The target is glutamate racemase from Burkholderiales, or possibly one domain of it: MGVFDSGLGGLSVLRALHARLPEAELTYVADSGHAPYGERDDDFIAERSHRICAFLLARQVDVIVVACNTATAAAIHLIRQTYPHVPVVGVEPGVKPAVAHSHNKRVGVLATPSTLSSDKYKRLIESYAQGALIVPQPCPGLAREIETGELDTPALRALVERFSAPLKLAKVDTVVLGCTHYPFVRPLFAQALGPDVVIMDTADAVAAHTARLCSTSNSQKSAKPEKLETSRRINHKSPSEVHLFSSGNPSHLAEVAKKWLGLEGSVSSFD

The starting binder is a nanobody: QVQLVESGGGLVQPGRSLRLSCAASGYPIPFFRLAWYRQAPGKQRELVASISVNGKTKYADSVKGRFTISRDNGKNTVYLQMNSLKPEDTAVYYCNVGYGGYWGQGTQVTVSS

Predicted starting complex, target first:
């Protein structure tokens, strides 16, 4: 299966996929040379999404996971339209479960400017706000700082505090992490928002949905499981191979995947 | 190899209409911003109209209300409907795909009595 993000943020989804589907072969593309997407226009994001999908399909992936809220909002419909025979899974802010969990019906949404201005986001709010106060908070520059690979810096603390302040003023009791980067700085948001605010993301739900799509697919095109000899049951199933690709620094992606997730795999350039 | 082929240009009288087409091959246009530019003799190439991947349009002030850009992603084609043509619309019209991307060879539009 193929997974992509604008950069390192999609590793949060990759972690959930690897945990739920330990035998699946995973290919991850970080478009780090062109990250972040969250402050780019839809035309830029769509062109990059095309290049990545073409690469993944040339590697014969059987599912595409768009592990980027901004790329999902801008491009998932284009991917589905162009490649109608490939299952495509996106990510979106978890507004529905957040409204269901909120006691005071005041819900914050931390997301990129591009995600919050998208038609997909507007429809999401119309469908699931159900009378709750939804407080959108754009987080310009936050994904870029996370991309440095250091998750607790004065710059990150300053951004997190700045973006938390309006949500605290609005007295939200639930906050949605509407970007796949933001789970990596959840501890900083927890400190800034306080212990009484529930922080939610959607990585596990996306992994579960992907697993369902893989089980209902007529795609039996995958090679047989890692079984080399059926008469020799002494081999434990190997962990799935993880193949990492970066349009930026591949060594940085490899280091971060190991440091943040404990994942090891092959790493290569993507251009 | 990306190829862009403009068609639909010609000589028309003022007040008449033309529809320009640009068929793309080698590129799936759904992922790209599309545009029409024009260049009159001795002038710089100027944007006439653009359409984003999500259908958002922009027009030069001189053509607003008279020209309509559209895209047919299924036919890999972009159109320019040009109504109420004026002599100042006389130019070579170029199809453009993507940021800094590909250009067609152009099609001549001449509006003259």
């Amino acid at each position: 299966m193929g997974v992509f993000d604008s950069g390192l943020g999609g590793l949060s989804v990759l972690r959930a996929l690897h945990a739920r589907l330990p035998e699946a072969e995973l290919t991850y593309v970080a478009d780090s040379g062109h990250a972040p997407y969250g402050e780019r226009d839809d035309d830029f994001i769509a062109e990059r999404s095309h290049r990545i999908c073409a690469f993944l399909l040339a590697r014969q992936v059987d599912v595409i996971v768009v592990a980027c809220n901004t790329a999902t909002a801008a491009a998932i419909h284009l991917i589905r339209q162009t490649y109608p025979h490939v299952p495509v899974v996106g990510v979106e802010p978890g507004v529905k479960p957040a409204v269901a969990h909120s006691h005071n019906k005041r819900v914050g949404v931390l997301a990129t400017p591009s995600t919050l201005s998208s038609d997909k986001y507007k429809r999401l709010i119309e469908s699931y706000a159900q009378g709750a106060l939804i407080v959108p908070q754009p987080c310009p520059g936050l994904a870029r700082e996370i991309e440095t690979g250091e998750l607790d810096t004065p710059a990150l603390r300053a951004l997190v505090e700045r973006f938390s302040a309006p949500l605290k003023l609005a007295k939200v009791d639930t906050v949605v992490l509407g970007c796949t980067h933001y789970p990596f700085v959840r501890p900083l948001f927890a400190q800034a928002l306080g212990p009484d605010v529930v922080i939610m993301d959607t990585a596990d739900a996306v992994a579960a949905h992907t697993a369902r799509l893989c089980s209902t697919s007529n795609s039996q095109k995958s090679a047989k499981p890692e079984k080399l000899e059926t008469s020799r049951r002494i081999n434990h199933k190997s962990p799935s191979e993880v193949h990492l690709f970066s349009s930026g620094n591949p060594s940085h992606l490899a280091e971060v995947a190991k440091k943040w997730l404990g994942l090891e795999g092959s790493v290569s350039s993507f251009d | 190899q990306v190829q862009l082929v403009e068609s639909g240009g010609g000589l028309v009288q003022p007040g008449r209409s033309l529809r320009l087409s640009c068929a793309a091959s080698g590129y799936p246009i759904p992922f790209f911003r599309l545009a029409w530019y024009r260049q009159a003799p001795g002038k710089q190439r100027e944007l006439v109209a653009s359409i984003s991947v999500n259908g958002k349009t922009k027009y030069a002030d001189s053509v607003k209300g008279r020209f309509t850009i559209s895209r047919d992603n299924g036919k890999n084609t972009v159109y320019l409907q040009m109504n109420s043509l004026k002599p100042e619309d006389t130019a070579v019209y170029y199809c453009n795909v993507g940021y800094g991307g590909y250009w067609g060879q152009g099609t001549q539009v001449t509006v003259s009595s």

The site is mostly helical. It joins an acidic stretch of the target, including D42, D43 and E47, to a more hydrophobic patch formed by A46, H50, L78, I79, T82 and Y83. Numbering is sequential along each chain and follows no antibody scheme. All structures and outcomes here are computed, with nothing measured in a lab. Each mutant is made from, and compared with, the best design so far, called the reference.

## P30L and Y99R

How would you describe the impact of P30L in CDR1 and Y99R in CDR3 on binding?

Result: Negative, the prediction says. The arginine forms a salt bridge with target D41 but sits near the like charge of target R40, which may offset it. L30 packs against target L78 and Q81, while binder F31 loses its backbone hydrogen bond to target E47 and its contact with Y83. Either mutation could be responsible.

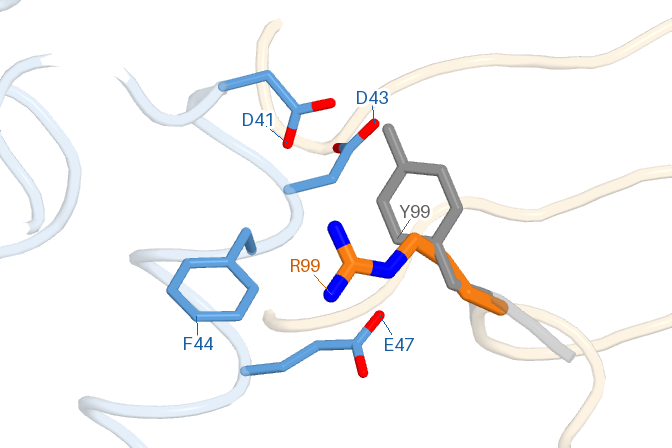
Y99R beside target D41, D43, F44 and E47, with the old side chain gray, the new one orange and target residues blue. These views use one predicted model apiece and draw its polar contacts as dashes; a bond that most other predictions lack is treated as absent in the text.

## Y99L

Up, down or flat: how does Y99L affect binding?

Result: Predicted binding goes up, and this mutant becomes the reference. Tyrosine hydrogen-bonds to target D41 and lies against D41 and D43. Leucine gives up D41 to rest on target D43, F44 and E47, keeping the backbone hydrogen bond to E47. Hydrophobic contact with F44 plausibly contributes.

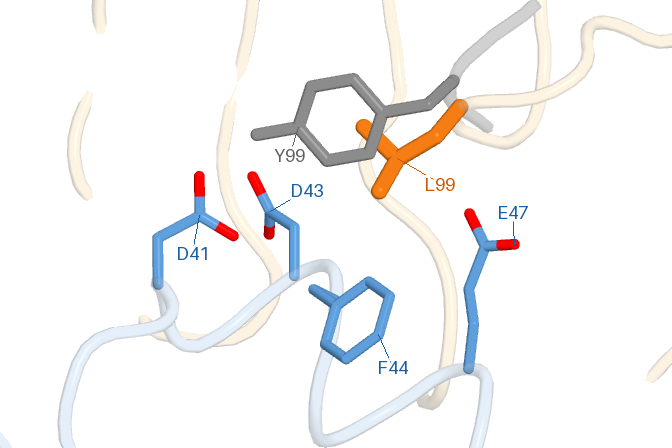
Y99L beside target D41, D43, F44 and E47.

## P28D and N54G

Is there any binding benefit from P28D in CDR1 with N54G in CDR2?

Result: None, the pair is a predicted liability. The aspartate keeps proline's contacts with target H50 and T82 and adds hydrogen bonds to H50 and Y83. However, glycine loses asparagine's hydrogen bond to target D42, and binder V53 leaves target L78. These losses may outweigh the gains.

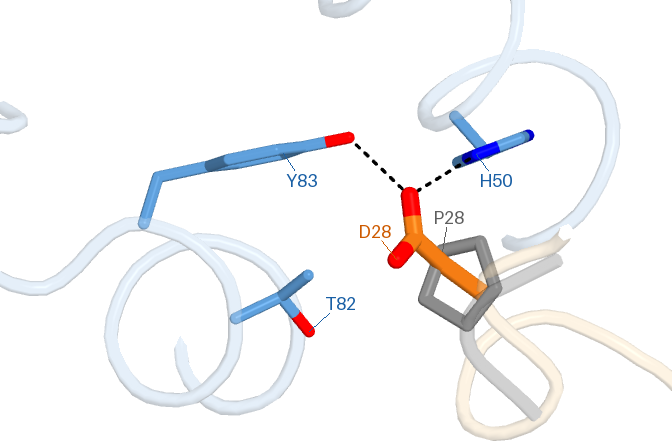
P28D beside target H50, T82 and Y83.

## F31N

Is the effect of F31N, in CDR1, on affinity positive, negative or null?

Result: Strongly negative, as modelled. The phenylalanine ring nestles among target A46, H50, L78, I79, T82 and Y83. With asparagine, the binder cannot be placed reliably. A small polar amide probably cannot replace this hydrophobic anchor.

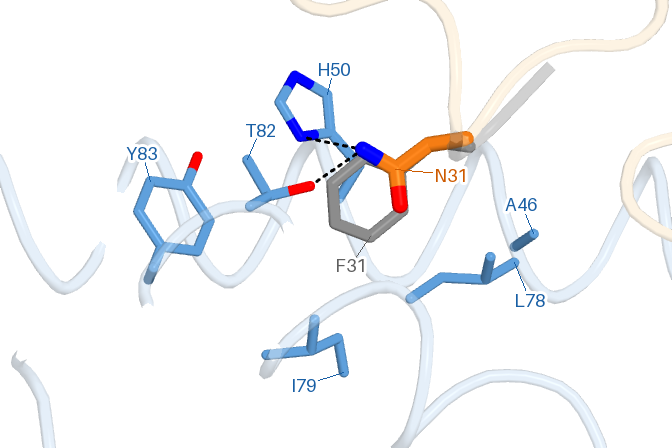
F31N among target A46, H50, L78, I79, T82 and Y83.

## P30F and F31N

What impact does pairing P30F with F31N have on binding?

Result: A large negative one is predicted. Again no dependable binding arrangement emerges. Binder P30 only grazes target L78, Q81 and T82, and a ring there apparently cannot make up for the one removed next door.

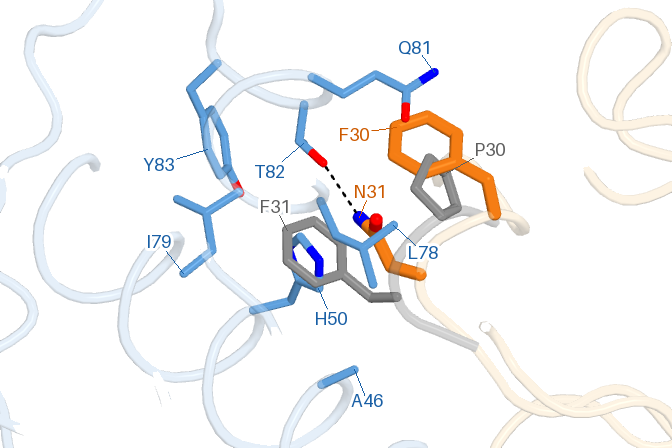
P30F and F31N with target residues including H50, L78, Q81 and T82.

## F32S

Does F32S, in CDR1, send binding up or down, or leave it flat?

Result: Sharply down in the prediction. Phenylalanine lies against target E47 and H50, whereas serine only brushes E47. It seems too short to cover that face of the helix.

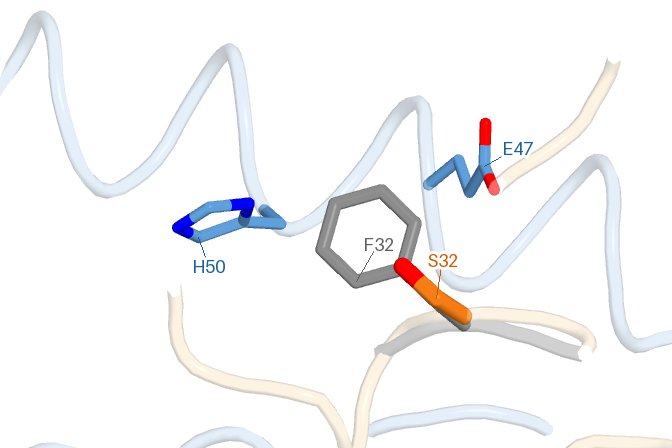
F32S beside target E47 and H50.

## F32M

Does F32M bring any binding benefit?

Result: No, it is expected to weaken binding, though less than serine. Methionine also loses target H50 and scarcely reaches E47. Its hydrophobic bulk may soften the loss, but a flat ring appears to fit better.

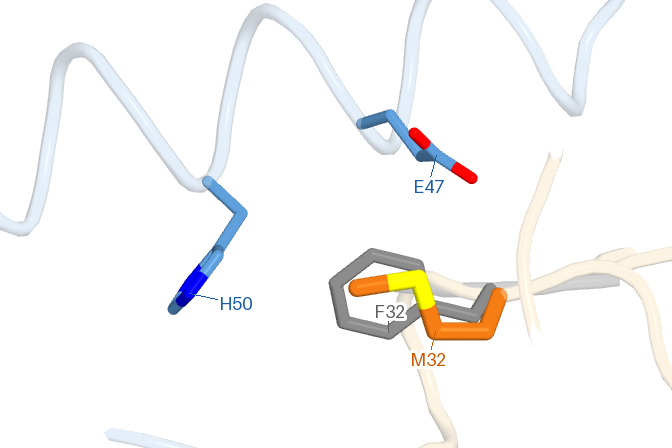
F32M beside target E47 and H50.

## F31V

Positive, negative or null: what does F31V do to affinity?

Result: The computed effect is negative. Valine holds on to target A46, H50 and L78 and makes a backbone hydrogen bond with E47, but misses I79, T82 and Y83. New contact between binder P30 and target Q81 does not compensate. Valine fares better than asparagine, suggesting that both hydrophobicity and size matter here.

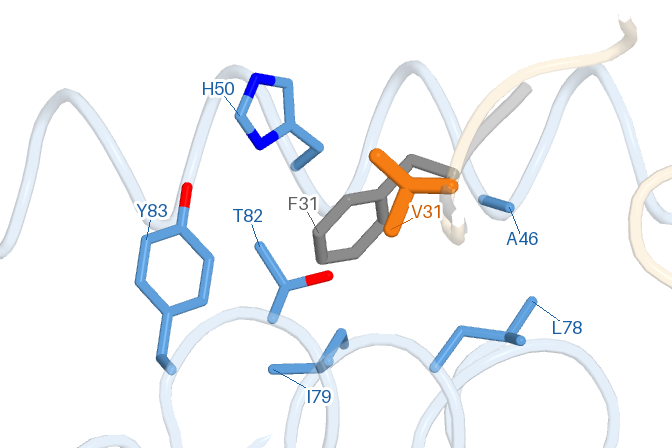
F31V among target A46, H50, L78, I79, T82 and Y83.

## Y27W and P30G

How would you rate the impact of Y27W with P30G, both in CDR1, on binding?

Result: Positive, by prediction, and both join Y99L in the reference. Tryptophan settles against target H50, which tyrosine only skims. Glycine keeps a faint contact with target L78 and drops proline's light touches on Q81 and T82. The broader ring may help, as may a more flexible loop, but neither mutation is tested alone.

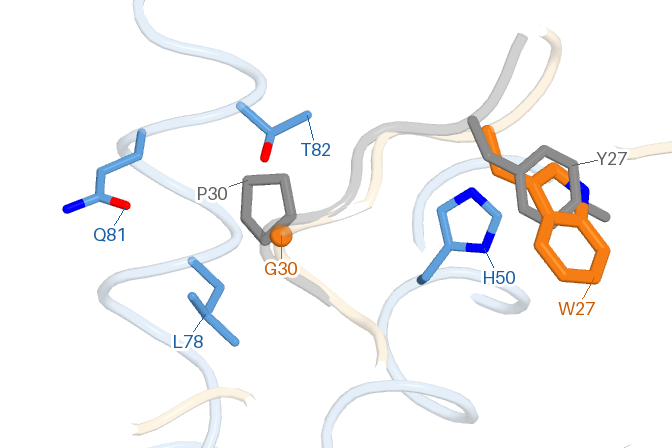
Y27W and P30G beside target H50, L78, Q81 and T82.

## V53I

Is binding up, down or flat with V53I in CDR2?

Result: About flat, as computed, so valine stays. Both residues sit against target D42, D43 and A46 and make a backbone hydrogen bond to D43. The extra carbon seems to be tolerated without finding anything new.

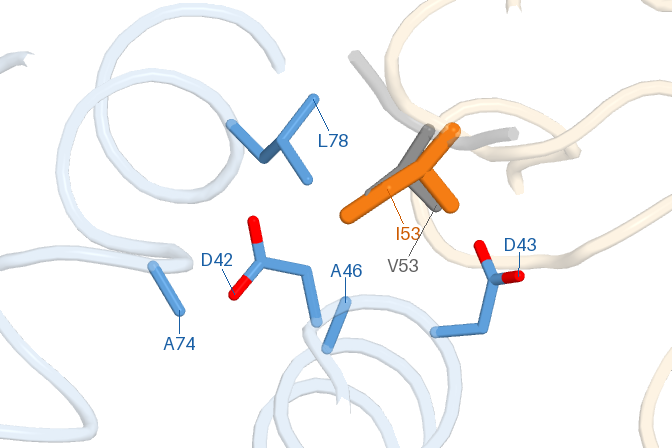
V53I beside target D42, D43, A46, A74 and L78.

## F32L and L99I

Does binding gain anything from F32L with L99I?

Result: No, a heavy loss is predicted. Binder L32 keeps target E47 but loses H50, and I99 trades packing against target F44 for E47. Binder W27 picks up target E47 and R51, to no avail. Earlier mutants make the missing ring at position 32 a suspect, though L99I may share the blame.

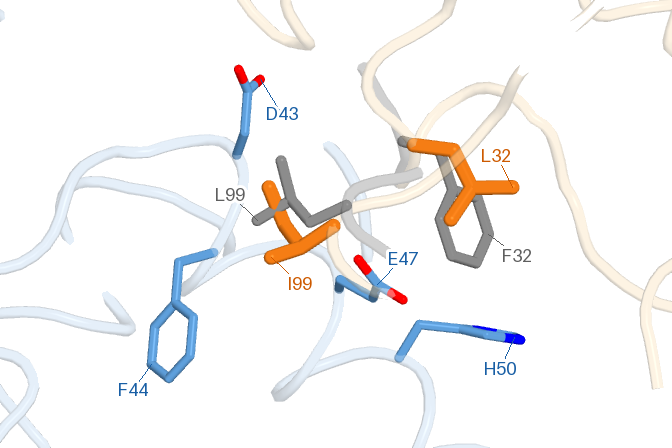
F32L and L99I beside target D43, F44, E47 and H50.

## S52G and L99H

Is the effect of S52G in CDR2 with L99H on affinity positive, negative or null?

Result: Negative, as modelled. Histidine retains the backbone hydrogen bond to target E47 but loses leucine's packing against D43 and F44, and binder W27 comes off target H50. Position 52 hardly meets target D43 either way, so the more polar residue at 99 is the likelier cause, although unproven.

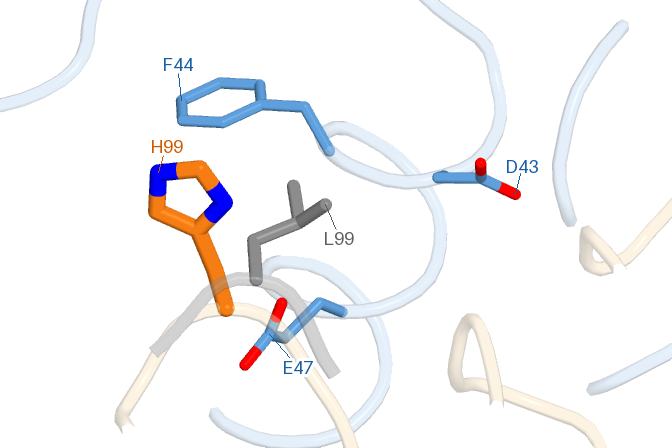
L99H beside target D43, F44 and E47.

## V53A

How would you describe what V53A does to binding?

Result: The predicted impact is strongly negative. Alanine preserves the backbone hydrogen bond to target D43 but no longer packs against D42, D43 and A46. Binder F31 also loses its backbone bond to target E47, while binder N54 gains a hydrogen bond to target H77. Valine's branched side chain probably helps seat the loop on the helix.

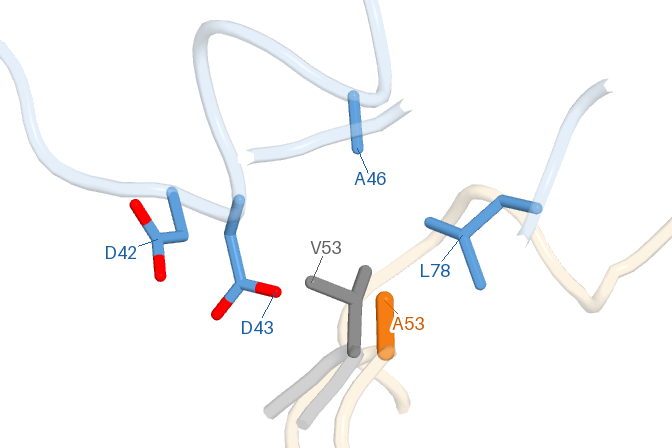
V53A beside target D42, D43, A46 and L78.

## F32Q

Up, down or flat: where does F32Q take binding?

Result: Far down, in the prediction. The binder has no trustworthy placement, so no new contacts can be read. A flexible polar amide is presumably a poor substitute for the ring lying over target E47 and H50.

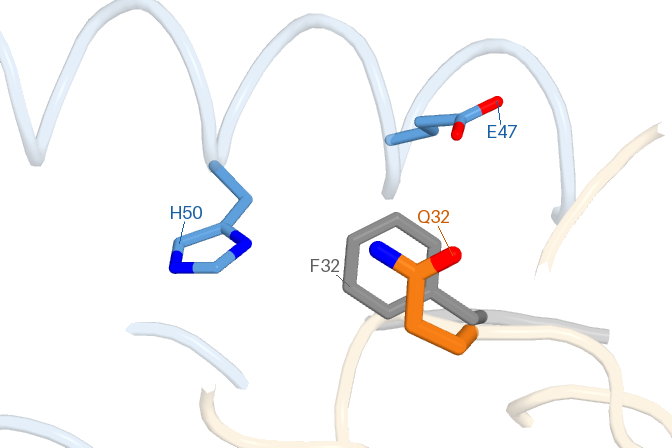
F32Q beside target E47 and H50.

## G30Y

Is there a binding benefit from G30Y?

Result: None, it is a major predicted liability. Where glycine just grazes target L78, tyrosine presses against Q81 and T82. Meanwhile binder P28 loses target H50, and binder F31 loses target Y83. The added bulk may push CDR1 out of position.

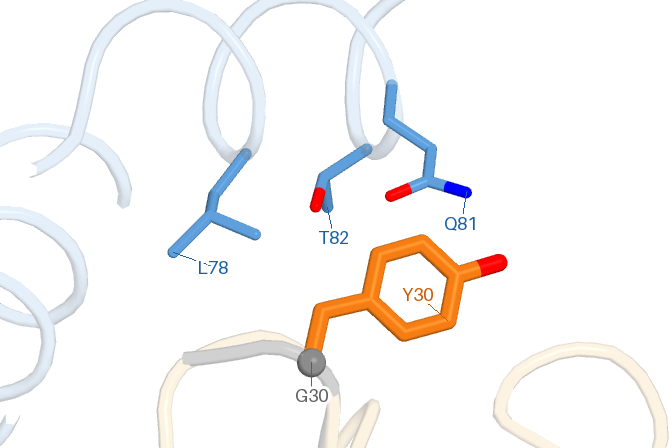
G30Y beside target L78, Q81 and T82.

## What this target wants

The best design carries Y27W, P30G and Y99L. It is predicted to bind far better than the start, with a confidently modelled interface.

Its sequence is: QVQLVESGGGLVQPGRSLRLSCAASGWPIGFFRLAWYRQAPGKQRELVASISVNGKTKYADSVKGRFTISRDNGKNTVYLQMNSLKPEDTAVYYCNVGLGGYWGQGTQVTVSS

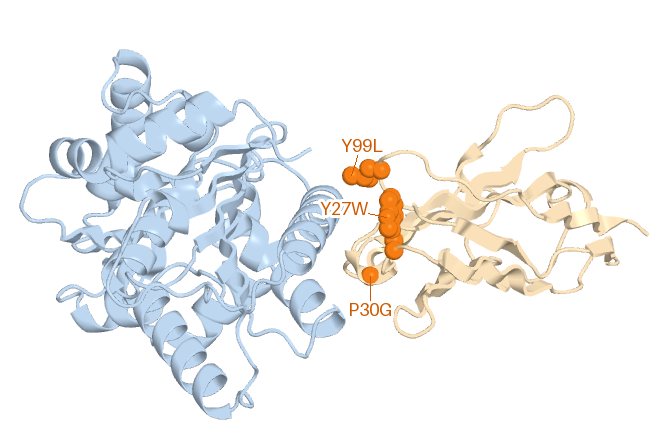
The whole final complex, with the target pale blue, the binder pale orange and the side chains that differ from the start as orange spheres.

The predictions favor a binder built around two CDR1 rings: F31 in the target's hydrophobic patch, and F32 across target E47 and H50. Every mutant replacing either fares worse, even with another hydrophobic residue. Nearby, they favor W27 and P28 against target H50, together with glycine at binder position 30.

Along the acidic stretch, nonpolar packing also appears to matter. Binder position 53 suits valine or isoleucine, and position 99 does best with leucine against target D43 and F44. Binder N54 hydrogen-bonds to target D42, and binder R33, which is never varied, rests on target D43.

The predictions argue against small or polar side chains at binder positions 31 and 32, trimming position 53, and adding bulk at position 30. They also suggest that a new salt bridge or hydrogen bond is a poor trade when existing contacts are lost along with it.